Client: My target is ArsD, the arsenical resistance operon repressor from Enterococcus. How does my 80-residue minibinder sit on it?

Target: MIISYYVFDQIDDEELFIFKSLHEDFATKEFYNRTNVKKLETNLFILSNSIKPFIENSEIFELLRREDIKSLPIIEIDKQIVKIGNYLSLEELSELTGIGMSVQRKD

Starting design: SFRARLEALREKWRRKVDERFSSPEERRLYKAIVDAIVDKVERLGPAFRAGELEPGGRLYIFVAPGFEELAEELAAILAD

Consultant: Every structure and outcome here is computed, with no measurement behind it. The binder's strand pairs with a target strand: binder Leu59, Ile61 and Val63 make backbone hydrogen bonds to target Gln104, Ser102 and Gly100, respectively. Between them, binder Tyr60 and Phe62 face the target's helices. The binder's second helix rests against target Phe31 at one end and Gln104 through Lys106 at the other. This is our first parent sequence, and any design that improves on the parent replaces it.

Client: What happens with threonine in place of Ile61?

Consultant: Computed binding goes down. Ile61 pairs with target Ser102, whereas the variant cannot be placed reliably. Threonine could make the same backbone bond, so the cost may lie in its smaller, more polar side chain.

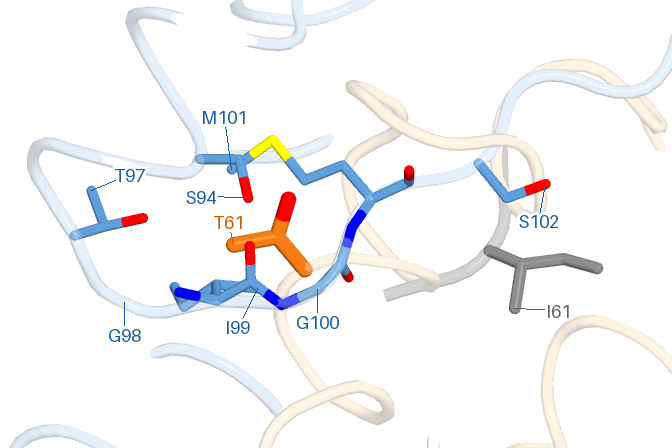
Threonine in place of Ile61, overlaid on the parent's pose near target Gly100 through Ser102, with the old side chain gray, the new one orange and target residues blue. Dashes in these pictures mark polar contacts in a single prediction; the text counts only contacts that most of the models share.

Client: And isoleucine in place of Leu59?

Consultant: That is predicted to bind more weakly. Leu59 pairs with target Gln104, and no dependable arrangement emerges with isoleucine. The two are equal in size, which suggests that branching next to the backbone fits poorly here.

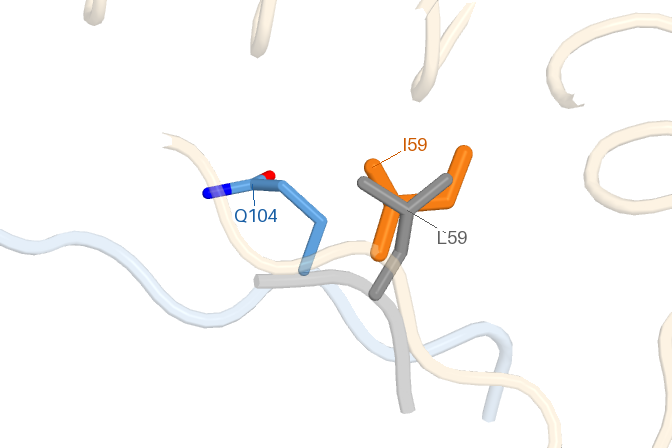
Isoleucine in place of Leu59, beside target Gln104.

Client: What about valine in place of both Ile33 and Ile61?

Consultant: The modelled interaction gets weaker. In the parent, Ile33 on the second helix touches target Phe31, and Ile61 pairs with target Ser102. Both edits trim hydrophobic surface, but the resulting pose is uncertain and neither can be singled out.

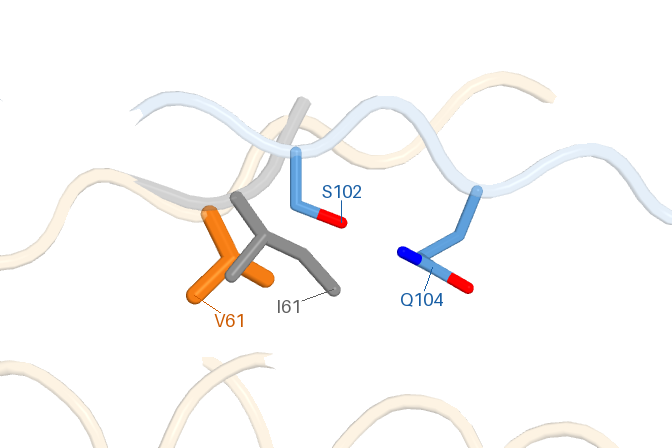
Valine in place of Ile61, near target Ser102 and Gln104.

Client: Phenylalanine in place of Leu78?

Consultant: The calculation disfavors it. Leu78, on the third helix, only grazes target Gln104. A bulky ring might crowd that spot, though there is no trustworthy structure to show it.

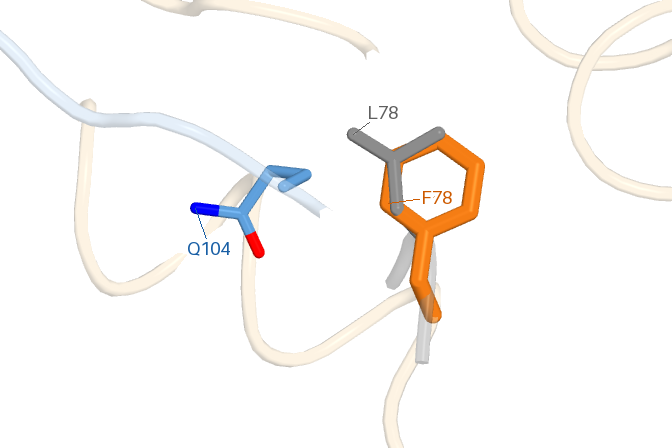
Phenylalanine in place of Leu78, overlaid on the parent's pose near target Gln104.

Client: How about leucine in place of Phe48, with proline in place of Gly57?

Consultant: Predicted binding is weaker. Phe48 lies against target Gln104, Arg105 and Lys106, which Gly57 brushes from a loop. The variant's placement is unclear; losing the ring, stiffening the loop or both could be responsible.

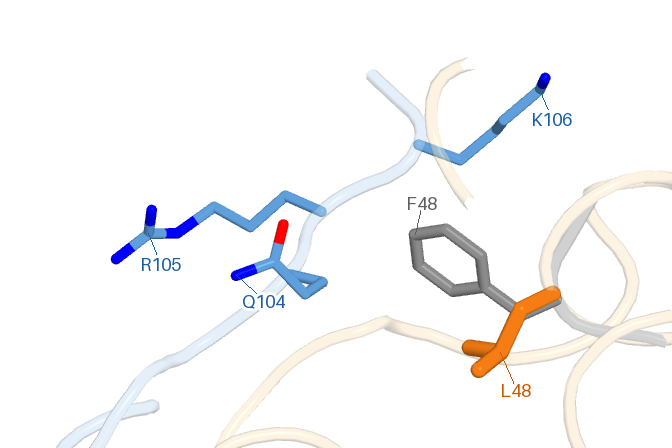
Leucine in place of Phe48, overlaid on the parent's pose near target Gln104, Arg105 and Lys106.

Client: What does tyrosine in place of Val63 do?

Consultant: Computed binding goes up sharply, and this becomes the parent sequence. Tyrosine keeps the backbone bond and packing with target Gly100 and also reaches target Met101. Elsewhere, binder Lys40 gains a hydrogen bond to target Ser21. Glycine leaves the backbone exposed, so a flat ring plausibly covers this stretch better than valine does.

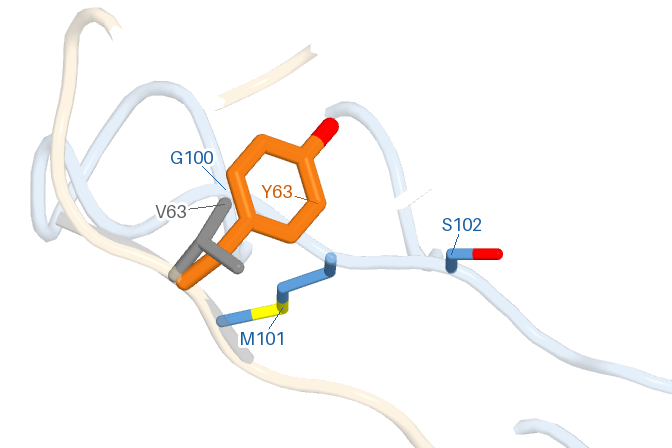
Tyrosine in place of Val63, beside target Gly100, Met101 and Ser102.

Client: And glutamate in place of Leu29, with threonine in place of Leu59?

Consultant: The modelled interaction gets much weaker. Leu29, on the second helix, leans on target Arg34, while Leu59 pairs with target Gln104. Glutamate could in principle attract that arginine, but no credible complex results. Both edits make a hydrophobic position polar, and this design cannot separate their effects.

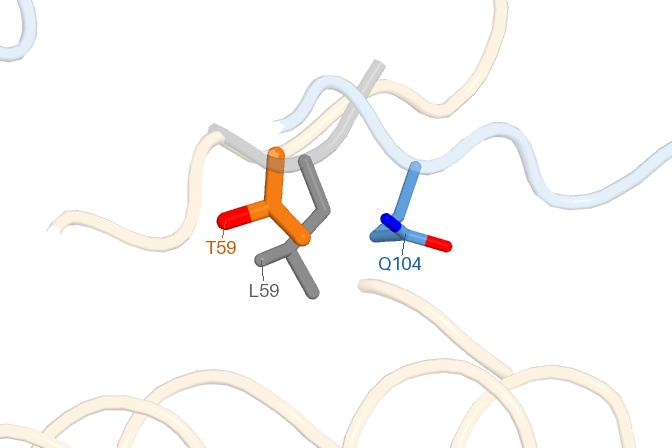
Threonine in place of Leu59, near target Gln104.

Client: Valine in place of Tyr60?

Consultant: This design is predicted to bind more tightly, so the edit is carried forward. Valine still touches target Phe17, Ile18 and Ser21, giving up target Val103. Binder Arg58 also leaves Val103, gaining a salt bridge with target Glu14 and contact with Phe17, while binder Lys40 loses its bond to Ser21. A compact, strand-friendly residue may let the arginine settle against the target helix.

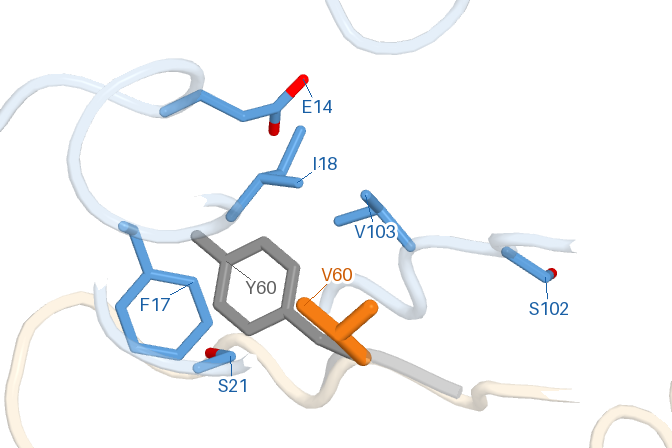
Valine in place of Tyr60, among target Glu14, Phe17, Ile18, Ser21 and Val103.

Client: What about aspartate in place of Tyr63?

Consultant: Computed binding drops. Aspartate keeps the pairing with target Gly100 and even adds a hydrogen bond to its backbone, but no longer touches target Met101. Binder Arg58 loses its salt bridge with target Glu14, and binder Tyr30 leaves target Phe31. The extra bond apparently cannot repay trading a ring for a charge that prefers water.

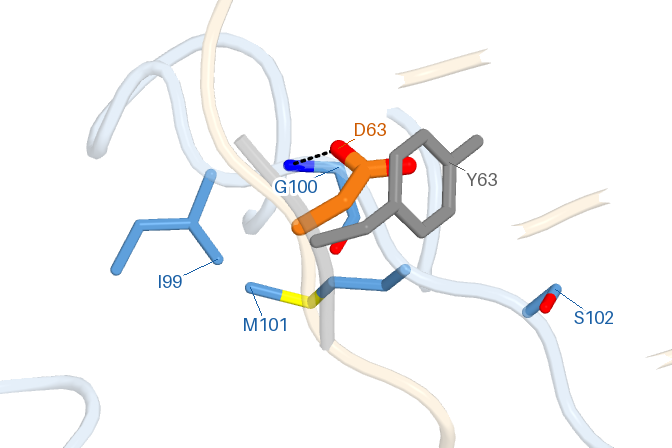
Aspartate in place of Tyr63, beside target Ile99 through Ser102.

Client: Leucine in place of Ile33, together with histidine in place of Tyr63?

Consultant: Predicted binding is about the same, so the parent sequence stays. Leucine touches target Phe31 as isoleucine does. Histidine keeps the bond and packing at target Gly100 without reaching target Met101, which suggests that the methionine contact is dispensable.

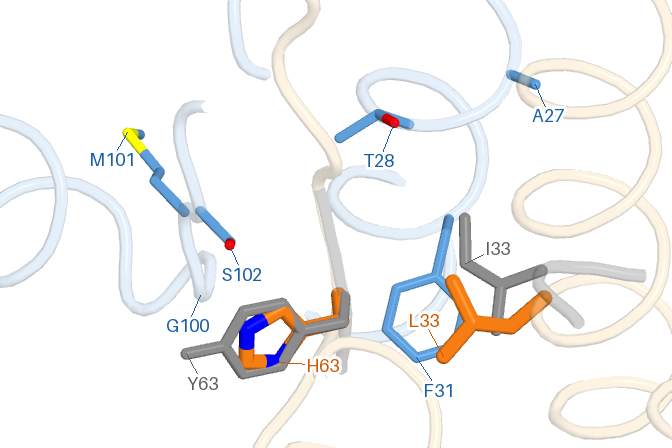
Leucine in place of Ile33 and histidine in place of Tyr63, with target Thr28, Phe31, Gly100 and Met101.

Client: What about threonine in place of Leu59 by itself?

Consultant: It is strongly disfavored by the calculation. Threonine retains the backbone bond to target Gln104 and rests against that residue, but binder Arg58 trades its salt bridge with target Glu14 for contact with target Arg105. Threonine and isoleucine both branch next to the backbone, so leucine's shape may be what matters. This edit could also suffice to explain the loss when it accompanies Glu29.

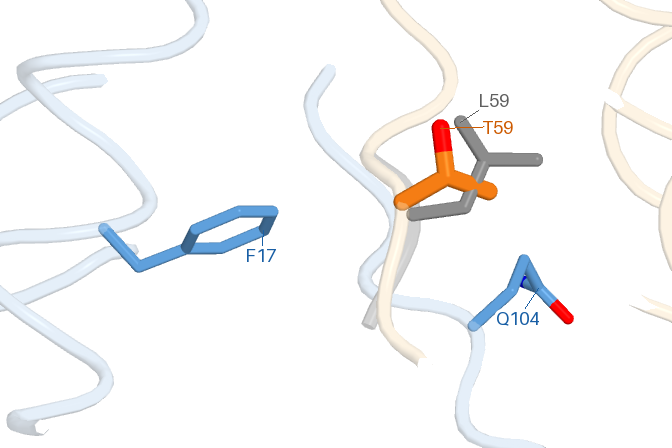
Threonine in place of Leu59, with target Phe17 and Gln104.

Client: Tyrosine in place of Phe62, plus leucine in place of Ala75?

Consultant: Computed binding falls steeply. Phe62 nestles among target Ser21, Leu22, Asp25, Thr28, Ile99 and Met101, while Ala75 on the third helix just skims target Gln104. The variant has no reliable bound structure. Burying a hydroxyl in that pocket could be costly, but so could the added bulk of leucine.

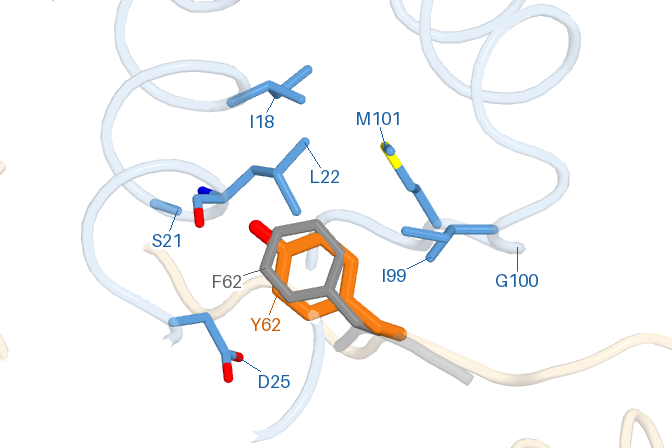
Tyrosine in place of Phe62, among target Ser21, Leu22, Asp25, Ile99 and Met101.

Client: And leucine in place of Ile33 alone?

Consultant: The modelled interaction is essentially unchanged, and the edit is left behind. Either side chain lies against target Phe31, so this contact seems indifferent to branching.

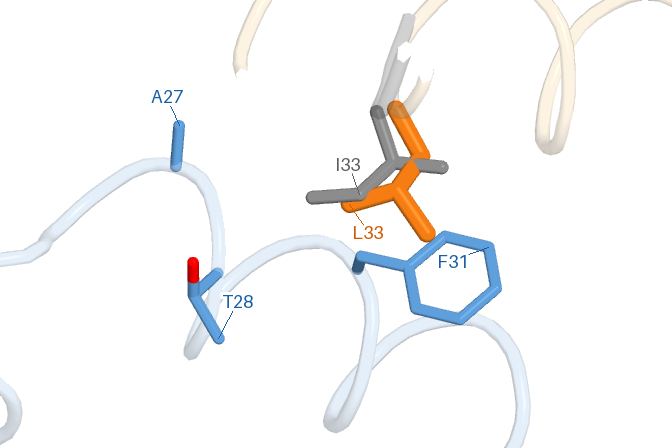
Leucine in place of Ile33, near target Ala27, Thr28 and Phe31.

Client: How about glutamine in place of Ile33, with proline in place of Ala64?

Consultant: The modelled interaction gets stronger, and both edits enter the parent sequence. Both positions keep their contact with target Phe31, and glutamine adds a hydrogen bond to target Thr28, while binder Ile61 loses contact with target Gln104. Proline may steady the loop after the strand, but this design alone cannot assign the credit.

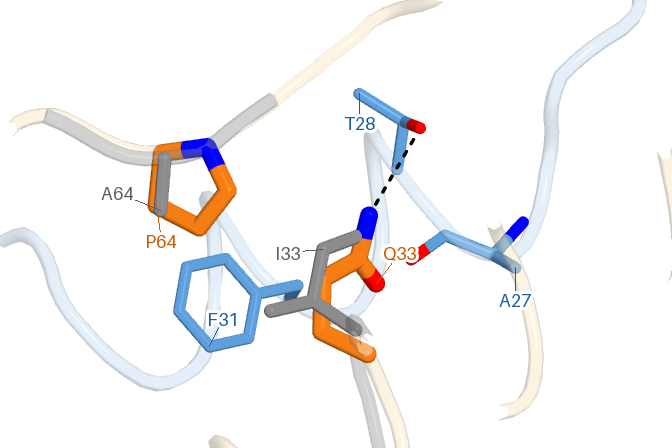
Glutamine in place of Ile33 and proline in place of Ala64, near target Ala27, Thr28 and Phe31.

Client: Then leucine in place of Gln33?

Consultant: Computed binding holds about level, and glutamine stays. Leucine loses the bond to target Thr28 but still touches target Phe31, as binder Leu29 now does too. Since leucine roughly matches both isoleucine and glutamine here, Pro64 is the likelier source of the preceding gain.

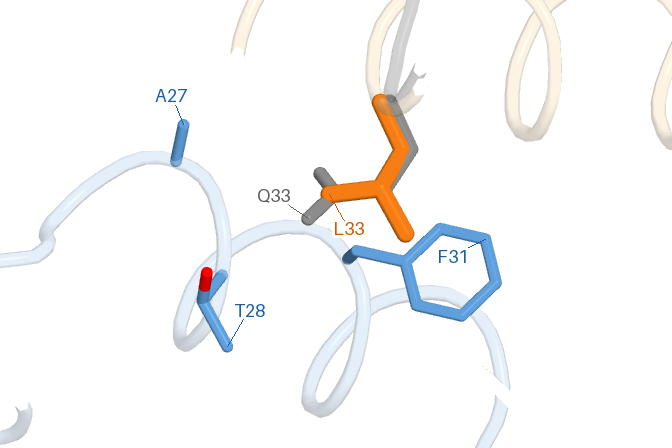
Leucine in place of Gln33, beside target Ala27, Thr28 and Phe31.

Client: What does histidine in place of Tyr63 do on its own?

Consultant: It makes little difference to predicted binding, so tyrosine remains. Again the target Gly100 contacts survive and the one with target Met101 goes. With tyrosine and histidine both ahead of valine and aspartate, a flat ring looks like the useful feature.

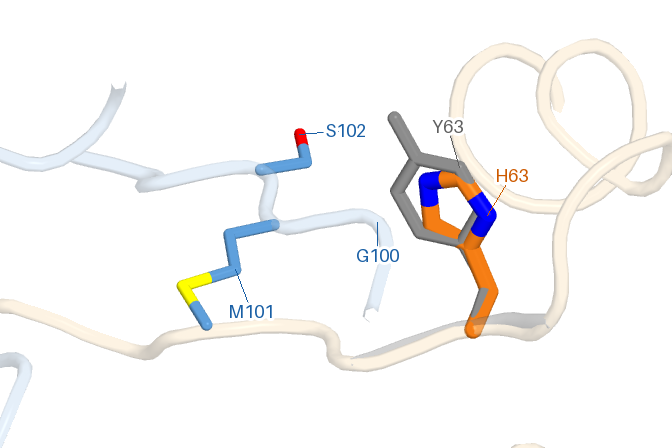
Histidine in place of Tyr63, beside target Gly100, Met101 and Ser102.

Client: Glutamate in place of Arg49?

Consultant: The calculation has no real preference, and the parent sequence stands. At the end of the second helix, Arg49 bonds through its backbone to target Lys106, whereas glutamate forms a salt bridge with that lysine. One polar contact may simply offset the other.

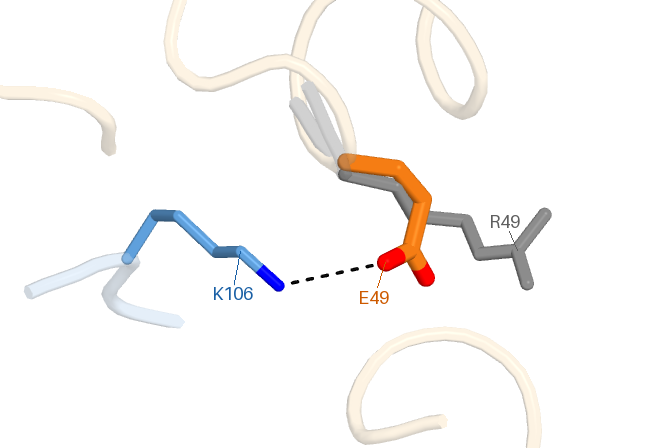
Glutamate in place of Arg49, near target Lys106.

Client: And isoleucine in place of Phe48, with aspartate in place of Leu78?

Consultant: That pair is predicted to bind more weakly. Where Phe48 spans target Gln104 through Lys106, isoleucine scarcely reaches the lysine, and binder Arg49 loses its bond there. Aspartate touches target Gln104 as Leu78 does in this parent, and binder Ile61 regains that contact. Either the lost aromatic surface or the new charge could explain the decline.

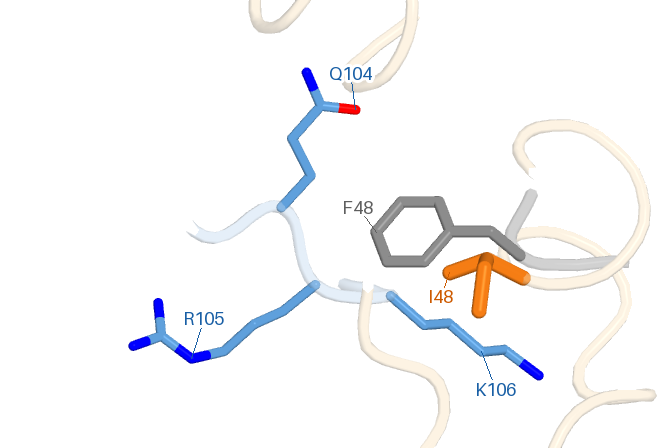
Isoleucine in place of Phe48, near target Gln104, Arg105 and Lys106.

Client: Tryptophan in place of Phe48?

Consultant: Computed binding is much the same, so phenylalanine is kept. Tryptophan covers the same target residues and adds a hydrogen bond to the backbone of target Gln104, which now touches binder Ile61 instead of Leu78. The larger ring seems to fit, with no evident benefit from the extra bond.

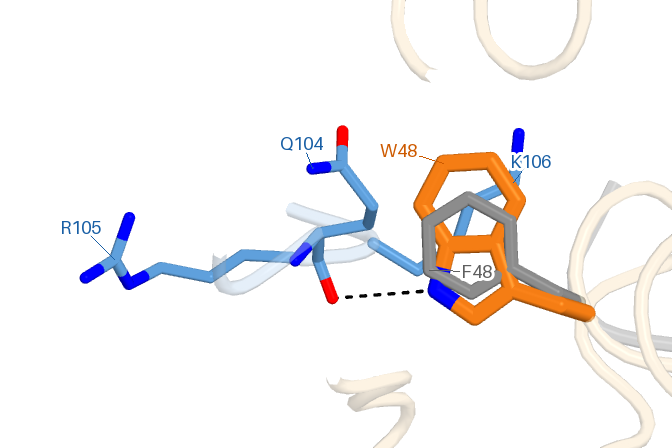
Tryptophan in place of Phe48, beside target Gln104, Arg105 and Lys106.

Client: Which design comes out best overall?

Consultant: The one with glutamine in place of Ile33, valine in place of Tyr60, tyrosine in place of Val63 and proline in place of Ala64. It is predicted to bind far more tightly than the start, with a confidently modelled interface.

Final design: SFRARLEALREKWRRKVDERFSSPEERRLYKAQVDAIVDKVERLGPAFRAGELEPGGRLVIFYPPGFEELAEELAAILAD

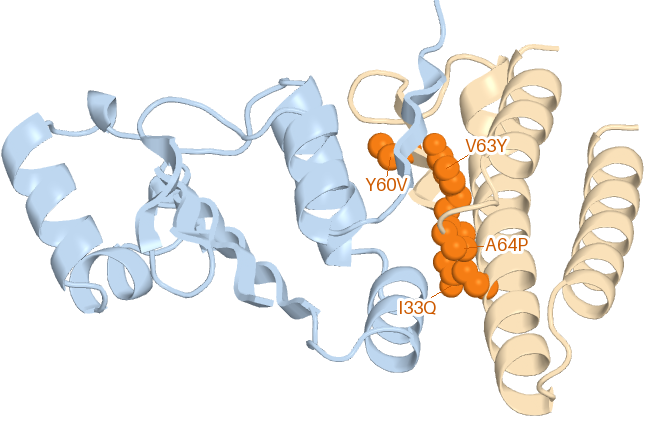
The whole final complex, with the target pale blue, the binder pale orange and side chains that differ from the start as orange spheres.

Client: So what does this target want from a binder?

Consultant: The predictions favor a strand whose positions 59, 61 and 63 pair with target Gln104, Ser102 and Gly100. Along it, they prefer leucine at 59, isoleucine at 61 and a ring, tyrosine or histidine, at 63. Facing the target helices, they favor compact Val60, with Phe62 in the pocket by target Leu22 and Ile99, and binder Arg58 bridging to target Asp12 and Glu14.

Around the strand, they favor proline at 64 against target Phe31, by inference, and phenylalanine or tryptophan at 48 against target Gln104 through Lys106. Binder position 33 accepts isoleucine, leucine or glutamine, and 49 accepts arginine or glutamate.

The calculation argues against threonine or isoleucine at 59, threonine at 61, aspartate at 63 and phenylalanine at 78. Tyrosine at 62 and non-aromatic residues at 48 are also suspect, though they appear only alongside other edits. Overall, side-chain shape seems to matter more to predicted binding than an added hydrogen bond.